The target is a STAS domain-containing protein from Mycobacteriaceae.

Target sequence: MPAEVRACSRHLATVVSVRGEVTAADVDAVVEQVRRFVLPDTAFVLDLSRLTDVAPEGAALLTVIDDDCAAAGVEWALVSGPAAEALLDEPIRDRLLPLVKSVADALHDFADAMTTRRSLLLPMLKRSA

Starting minibinder: MTLEELLEKFRELQKRKKVVIEAYRQMAKSGKLSEKLFKFFYREFRMVNGRLQRVIKAIEAAQ

The predicted pose of the binder on its target:
């Protein structure tokens, strides 16, 4: 089955799901479809849990999205899955990826980060005024 | 955004970047730097730095 990209807006984030098979031939098109949903001021979730197969070239999804989210200054989370686990073969890079078990866990992590930011960083910002 | 507004945002983001680094150093020094907290600082730093680069580019475009 050809890869399918779906996006929906949730309370805290844009959630983009990639389903089906990502081949070496269509990986660039899939990356371009996905990356268009990386928006300033909105957290991003890449959900790969419904992929059935992915060529090694699909690692570009991870690196391009990580770089785009950093450049946009937005948080993101990666929901992996059985097929997408094959892309997680670089231990140092993979340790720094924002891996979560589900979209629900991604949203909880974004909320936790907001709480940590408020409790830890905000008081220091006010004192340096 | 006006150039004046961009410059104020630049200064605000620079301050935020310094606070993130200082908070990281305080947690590391005190032995409170869990892996979860390290990843929070890593991601926070990347987010602030990305926003700074966007503001820098906007300032350059306004000149």
């Amino acid at each position: 089955m050809p890869a399918e990209v779906r996006a929906c807006s949730r309370h805290l984030a844009t959630v983009v799901s990639v389903r089906g098979e990502v081949t070496a031939a269509d990986v660039d098109a899939v990356v371009e479809q996905v990356r268009r949903f990386v928006l300033p001021d909105t957290a991003f979730v890449l959900d790969l849990s419904r992929l059935t197969d992915v060529a090694p070239e699909g690692a570009a999804l991870l690196t391009v999205i990580d770089d785009d989210c950093a450049a946009a200054g937005v948080e993101w989370a990666l929901v992996s899955g059985p097929a997408a686990e094959a892309l997680l073969d670089e231990p140092i890079r993979d340790r720094l990826l924002p891996l979560v078990k589900s979209v629900a866990d991604a949203l909880h992590d974004f909320a936790d980060a907001m709480t940590t930011r408020r409790s830890l960083l905000l008081p220091m910002l006010k004192r340096s005024a | 955004m006006t150039l004046e507004e961009l410059l104020e945002k630049f200064r605000e983001l620079q301050k935020r970047k310094k606070v993130v680094i200082e908070a990281y150093r305080q947690m590391a020094k005190s032995g409170k730097l869990s892996e979860k907290l390290f990843k929070f600082f890593y991601r926070e730093f990347r987010m602030v730095n990305g926003r700074l680069q966007r503001v820098i580019k906007a300032i350059e475009a306004a000149q």

All structures and binding effects here are computed, not measured, and may be mistaken.

The first mutant changes Gln26 to Glu in the binder's first helix, where the glutamine only grazes the target's Met124. Compared with the starting design, our reference, this is predicted to be tolerated. The glutamate finds no lasting partner, which suggests a position at the margin of the interface. The reference stays.

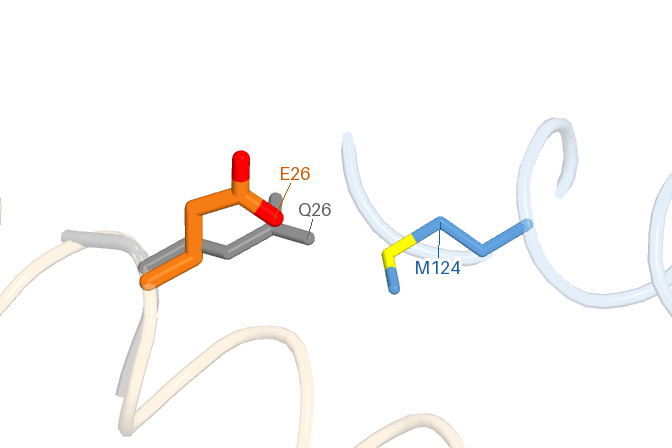
Gln26 to Glu beside the target's Met124, with the old side chain gray, the new one orange and target residues blue. Each close-up shows one of several predicted models, with close polar atoms joined by dashes; a bond that most other predictions lack is treated as absent in the text.

In the binder's second helix, Arg46 to Glu reverses the charge of a residue that forms a salt bridge with the target's Asp66. The mutant ranks far worse, and no reliable binding arrangement emerges. A glutamate would face both Asp66 and its neighbor Asp67, so attraction has probably become repulsion.

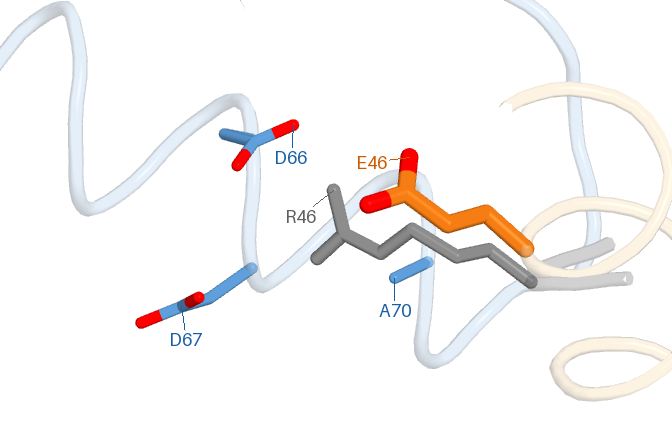
Arg46 to Glu, overlaid on the reference pose, near the target's Asp66, Asp67 and Ala70.

Gln26 to Leu puts a hydrophobic side chain at the binder position that brushes the target's Met124. The ranking hardly moves. Leucine settles against the target no more than glutamate does, so the interface seems to ask little of this position.

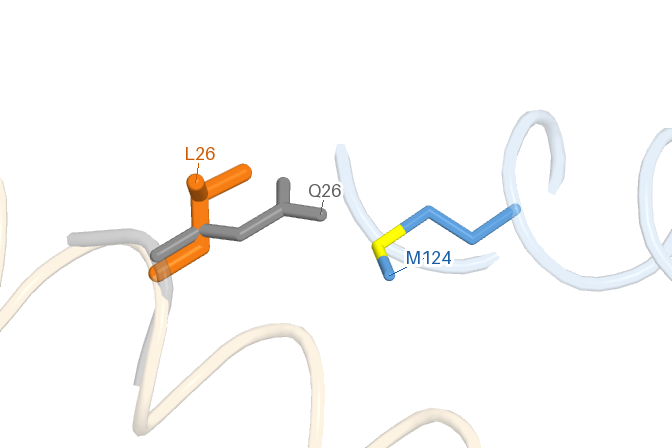
Gln26 to Leu beside the target's Met124.

The next mutant combines Lys15 to Glu with Glu44 to Asp. The binder's Lys15 lies against the target's Leu125 and Ser128, while its Glu44 contacts Leu121 and forms a salt bridge with Arg117. Together the mutations are predicted to be tolerated, without displacing the reference. Glu15 hydrogen-bonds to Ser128, and the shorter Asp44 gives up the packing but keeps the salt bridge, which may be what matters most there.

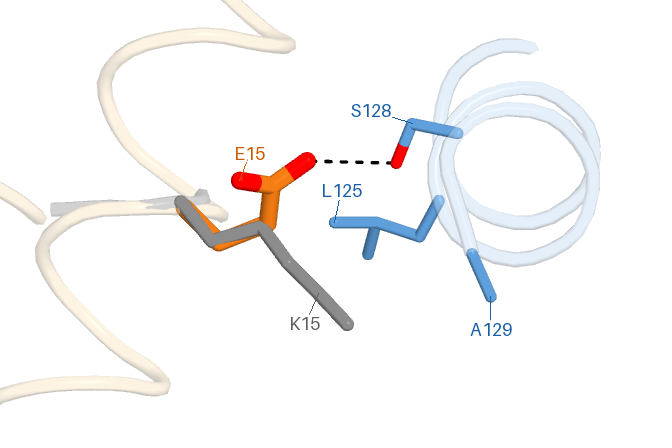
Lys15 to Glu near the target's Leu125, Ser128 and Ala129.

Arg16 to Ser shortens a first-helix residue that rests on the target's Leu125 and sits close to the like-charged Arg117. This mutant ranks level with the reference. Serine removes the positive charge but scarcely reaches Leu125, so relieved repulsion and lost packing may cancel, or both may be minor.

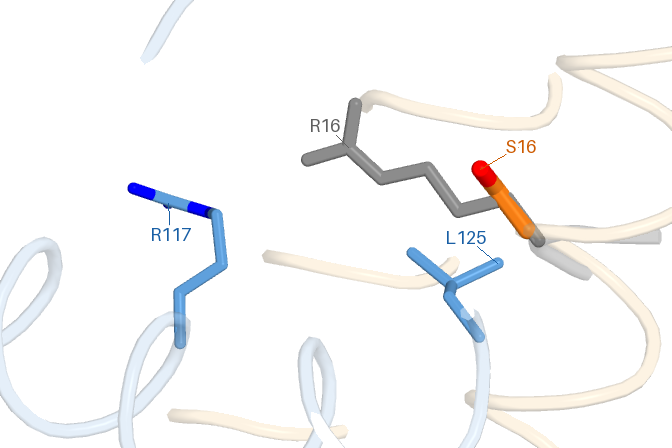
Arg16 to Ser near the target's Arg117 and Leu125.

Phe40 to Leu replaces a second-helix ring that nestles among the target's Ala113, Thr116, Arg117 and Leu121. The prediction is strongly damaging. Leucine keeps Ala113 and Thr116 but misses Arg117 and Leu121, and new salt bridges elsewhere do not make up the difference. Being hydrophobic is apparently not enough; the site seems to need the reach and flat face of the ring.

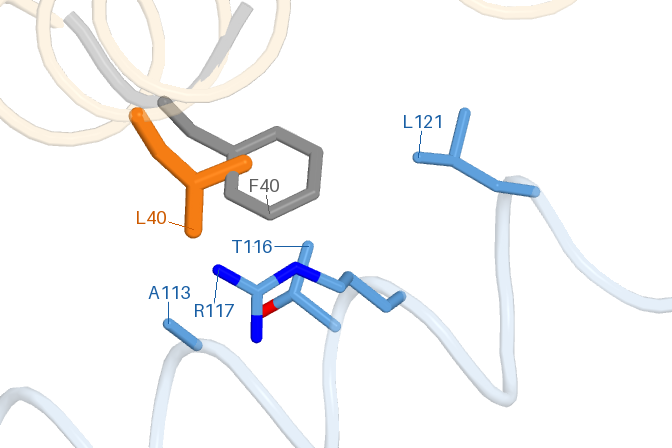
Phe40 to Leu among the target's Ala113, Thr116, Arg117 and Leu121.

Phe40 to Trp enlarges that ring, and in the same mutant Arg46 to Phe replaces the binder's link to the target's Asp66. The pair ranks far worse, and the binder cannot be placed with confidence. Tryptophan may be too bulky, and phenylalanine cannot pair with an aspartate, but the two effects cannot be separated.

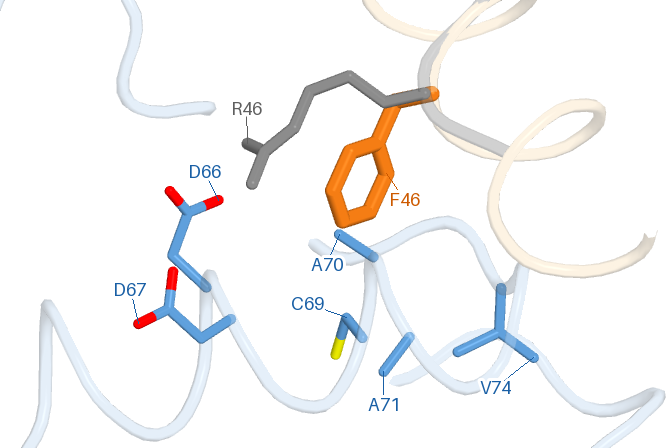
Arg46 to Phe, overlaid on the reference pose, near the target's Asp66, Asp67, Ala70 and Val74.

Glu35 to Ala comes together with Phe40 to Met, changing the second helix both at its salt bridge with the target's Arg95 and at the ring beside Thr116 and Arg117. This is predicted to be very damaging, with the binding mode left uncertain. Losing the charge pair, the rigid ring or both could be responsible.

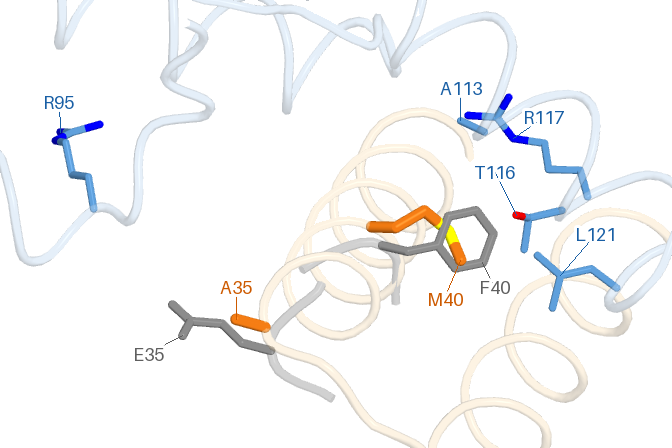
Glu35 to Ala and Phe40 to Met, with the target's Arg95, Ala113, Thr116, Arg117 and Leu121.

Glu44 to Ala trims the binder side chain that pairs with the target's Arg117 and leans on Leu121. The mutant ranks far below the reference. Alanine makes no persistent contact, and the binder's Glu35 also loses its bridge to the target's Arg95. Since the mutant with aspartate here was tolerated, the missing negative charge is the likeliest cause.

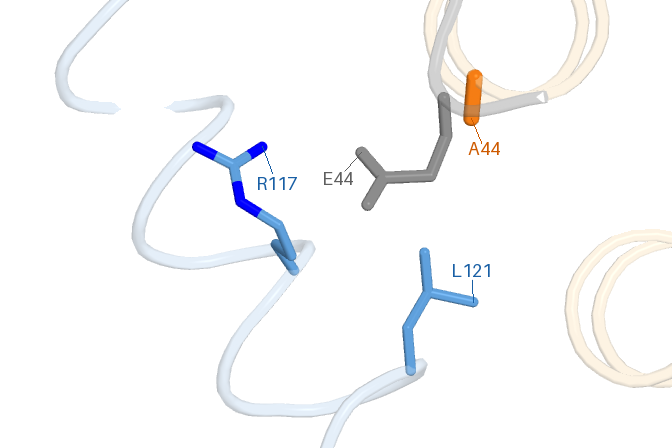
Glu44 to Ala near the target's Arg117 and Leu121.

With Arg46 to Asn, a short neutral amide replaces the binder's partner for the target's Asp66. It ranks worse, though by less than the charge reversal. Asparagine just skims the target's Ala70, and the binder's Glu35 and Lys39 both let go of the target's Arg95. This acidic patch seems to call for a long, positive side chain.

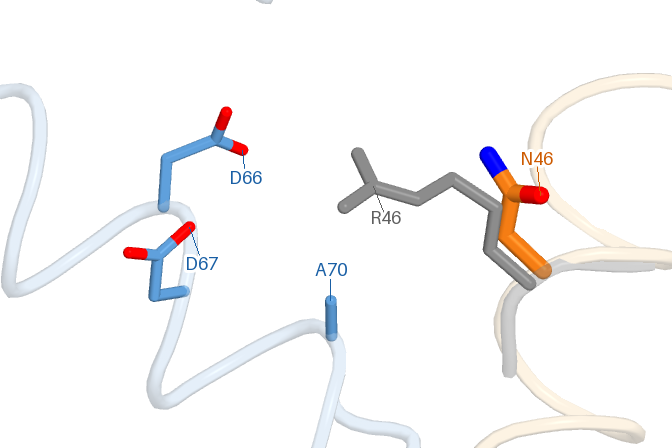
Arg46 to Asn near the target's Asp66, Asp67 and Ala70.

Phe40 to Tyr adds a hydroxyl to the binder's ring between the target's Ala113 and Leu121, while Tyr42 to Met replaces another ring that rests on the target's Leu96. The combination is predicted to be severely damaging. Tyr40 keeps Ala113, Thr116 and Arg117 but loses Leu121, and Met42 has no stable partner. Packing suffers at both sites, so either could contribute.

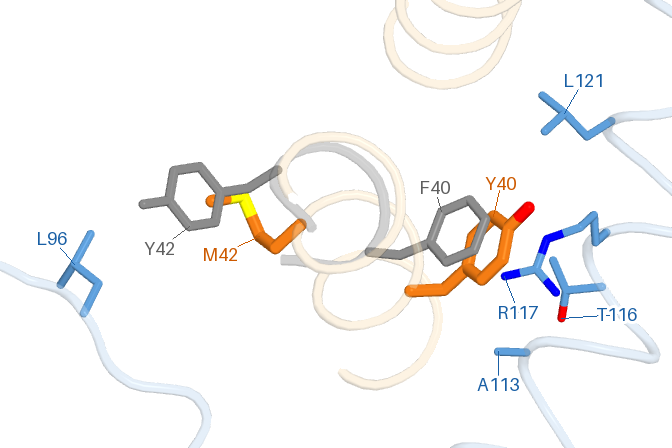
Phe40 to Tyr and Tyr42 to Met, with the target's Leu96, Ala113, Thr116, Arg117 and Leu121.

Phe40 to Met now appears alone, placing a flexible chain where the binder's ring meets the target's Ala113, Thr116, Arg117 and Leu121. It ranks far worse. Methionine holds on only to Thr116, and the binder's Val19 loses the target's Leu121. This mutation therefore does harm even with Glu35 intact, probably because it cannot fill the site as phenylalanine does.

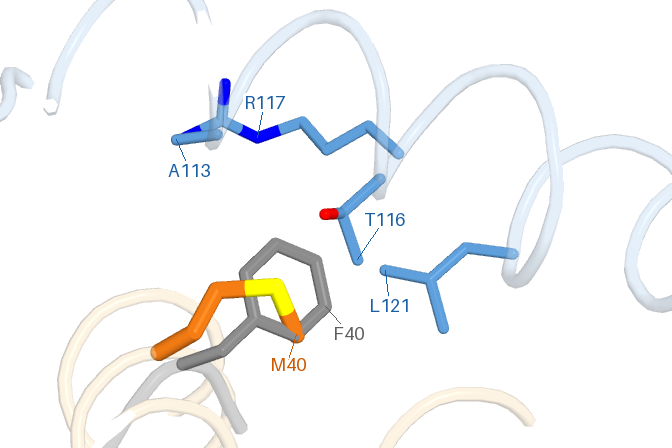
Phe40 to Met among the target's Ala113, Thr116, Arg117 and Leu121.

Leu37 to Met alters a second-helix residue in light contact with the target's Thr116 and Leu120. The mutation is predicted to be advantageous, and this mutant becomes the reference. Methionine touches the same residues just as lightly, and the binder's Lys39 loses its hydrogen bond to the backbone of the target's Arg95, so the contacts do not explain the gain.

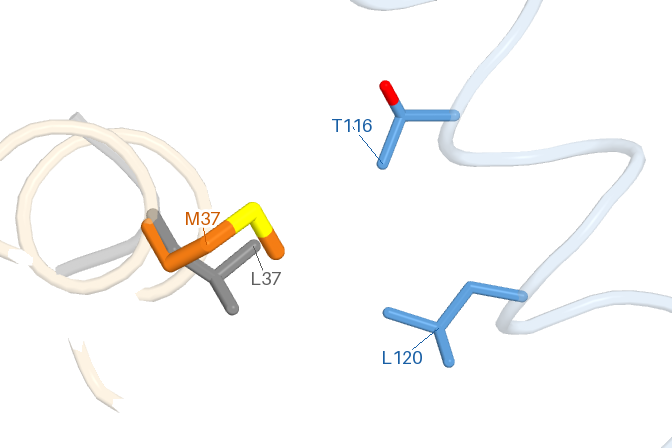
Leu37 to Met near the target's Thr116 and Leu120.

With Met37 carried forward, Gln26 to Glu returns to the binder's faint contact with the target's Met124. The predicted effect is neutral, and the reference stands. Again the glutamate engages nothing consistently, as expected of a peripheral position.

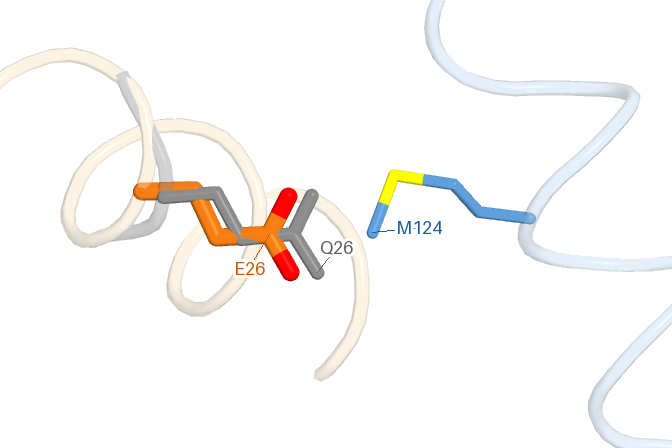
Gln26 to Glu in the Met37 background, beside the target's Met124.

Phe40 to Asp puts a small acid in place of the binder ring that lies against the target's Ala113, Thr116, Arg117 and Leu121. The ranking is far worse, and no dependable pose is found. Despite the nearby arginine, aspartate probably leaves too much of the site unfilled and is costly to strip of water.

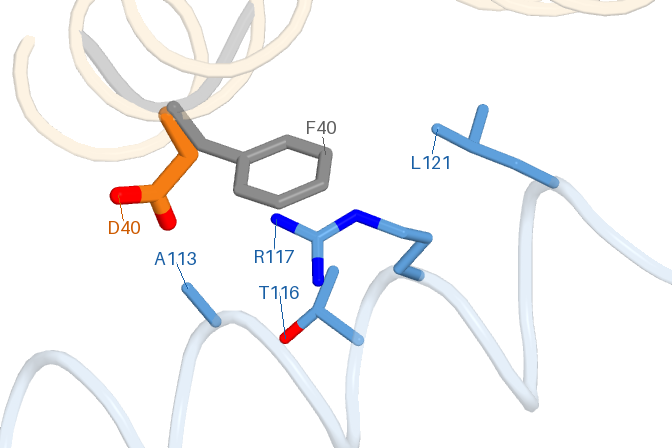
Phe40 to Asp, overlaid on the reference pose, among the target's Ala113, Thr116, Arg117 and Leu121.

Gly50 to Asn adds a side chain where the second helix passes lightly over the target's Ala70, Ala71 and Gly73. This is predicted to be highly damaging. Asparagine presses against Ala70 and the binder shifts, with its Arg43, Arg51 and Arg54 losing their packing against the target's Pro98, Gly73 and Ala72, respectively. Glycine probably allows a close approach that the amide obstructs.

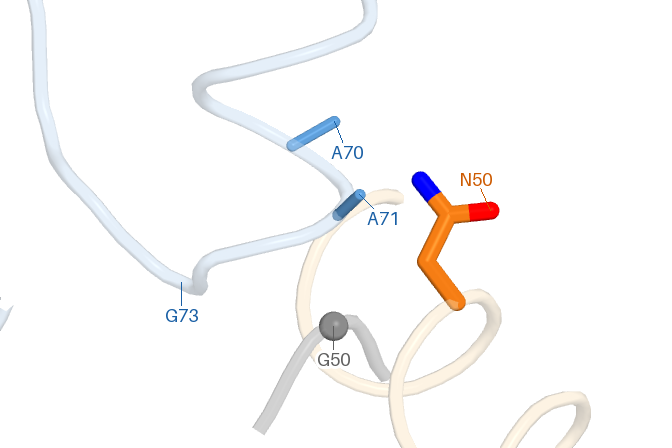
Gly50 to Asn near the target's Ala70, Ala71 and Gly73.

Glu44 to Gln keeps the shape but removes the charge of the binder residue that pairs with the target's Arg117, touches Leu121 and, in this reference, lies near the acidic Glu75. The mutant ranks worse. Glutamine hydrogen-bonds to Glu75 and still lies along Arg117, but the salt bridge and the Leu121 contact are gone. Taken with aspartate and alanine, this points to charge as the main requirement, with a polar amide only a partial substitute.

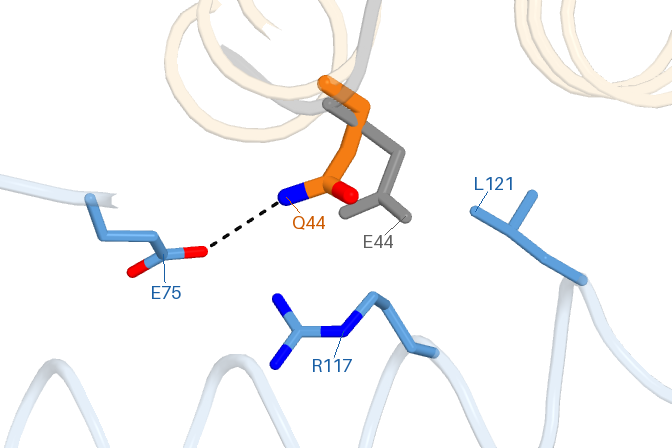
Glu44 to Gln near the target's Glu75, Arg117 and Leu121.

Tyr42 to Leu swaps the binder's ring on the target's Leu96 for a smaller aliphatic group. The mutation is predicted to be damaging. Leucine makes only glancing contact with Leu96, and the binder's Arg43 comes away from the target's Pro98. As with methionine earlier, the replacement seems unable to cover Leu96 as the ring does.

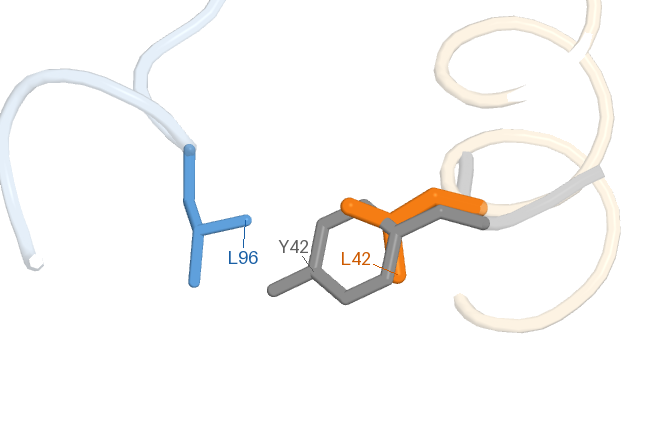
Tyr42 to Leu beside the target's Leu96.

Lys15 to Phe and Arg51 to Gln change both helices at once. In the reference, the binder's Lys15 rests on the target's Leu125, and its Arg51 lies against the target's Gly73 and hydrogen-bonds to that residue's backbone. The mutant ranks better and becomes the reference. Phe15 covers Leu125 and Ser128, while Gln51 fits against Ala72 and Gly73 and makes a main-chain hydrogen bond with Ala70. The binder's Arg46 also picks up the target's Asp67, though it does so in several tolerated mutants too. A ring may suit the exposed leucine, and glutamine may sit more snugly by the loop, but neither mutation is tested alone.

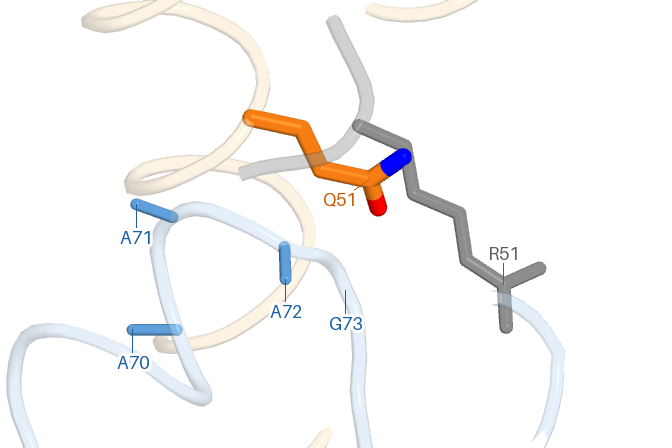
Arg51 to Gln near the target's Ala70, Ala71, Ala72 and Gly73.

The best design overall thus carries Lys15 to Phe, Leu37 to Met and Arg51 to Gln. It ranks better than the start, and its interface is predicted with confidence.

Final sequence: MTLEELLEKFRELQFRKKVVIEAYRQMAKSGKLSEKMFKFFYREFRMVNGQLQRVIKAIEAAQ

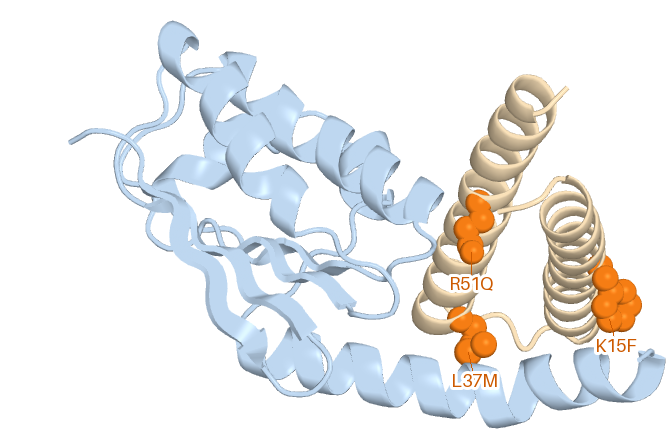
The final complex, with the target pale blue, the binder pale orange and the side chains that differ from the start as orange spheres.

Against this target, the predictions favor a second helix with Phe40 seated among the target's Ala113, Thr116, Arg117 and Leu121, and Tyr42 covering the target's Leu96. They favor an acid at binder position 44 for the target's Arg117, arginine at 46 for Asp66 and Asp67, and glycine at 50 for a close approach to Ala70. Methionine is preferred to leucine at 37, and Phe15 with Gln51 is favored as a pair. The first helix lies along the target's hydrophobic Met124 and Leu125, with latitude at binder positions 16 and 26. What the predictions advise against is a smaller or more flexible replacement for Phe40 or Tyr42, removal of the charge at 44 or 46, and added bulk at 50.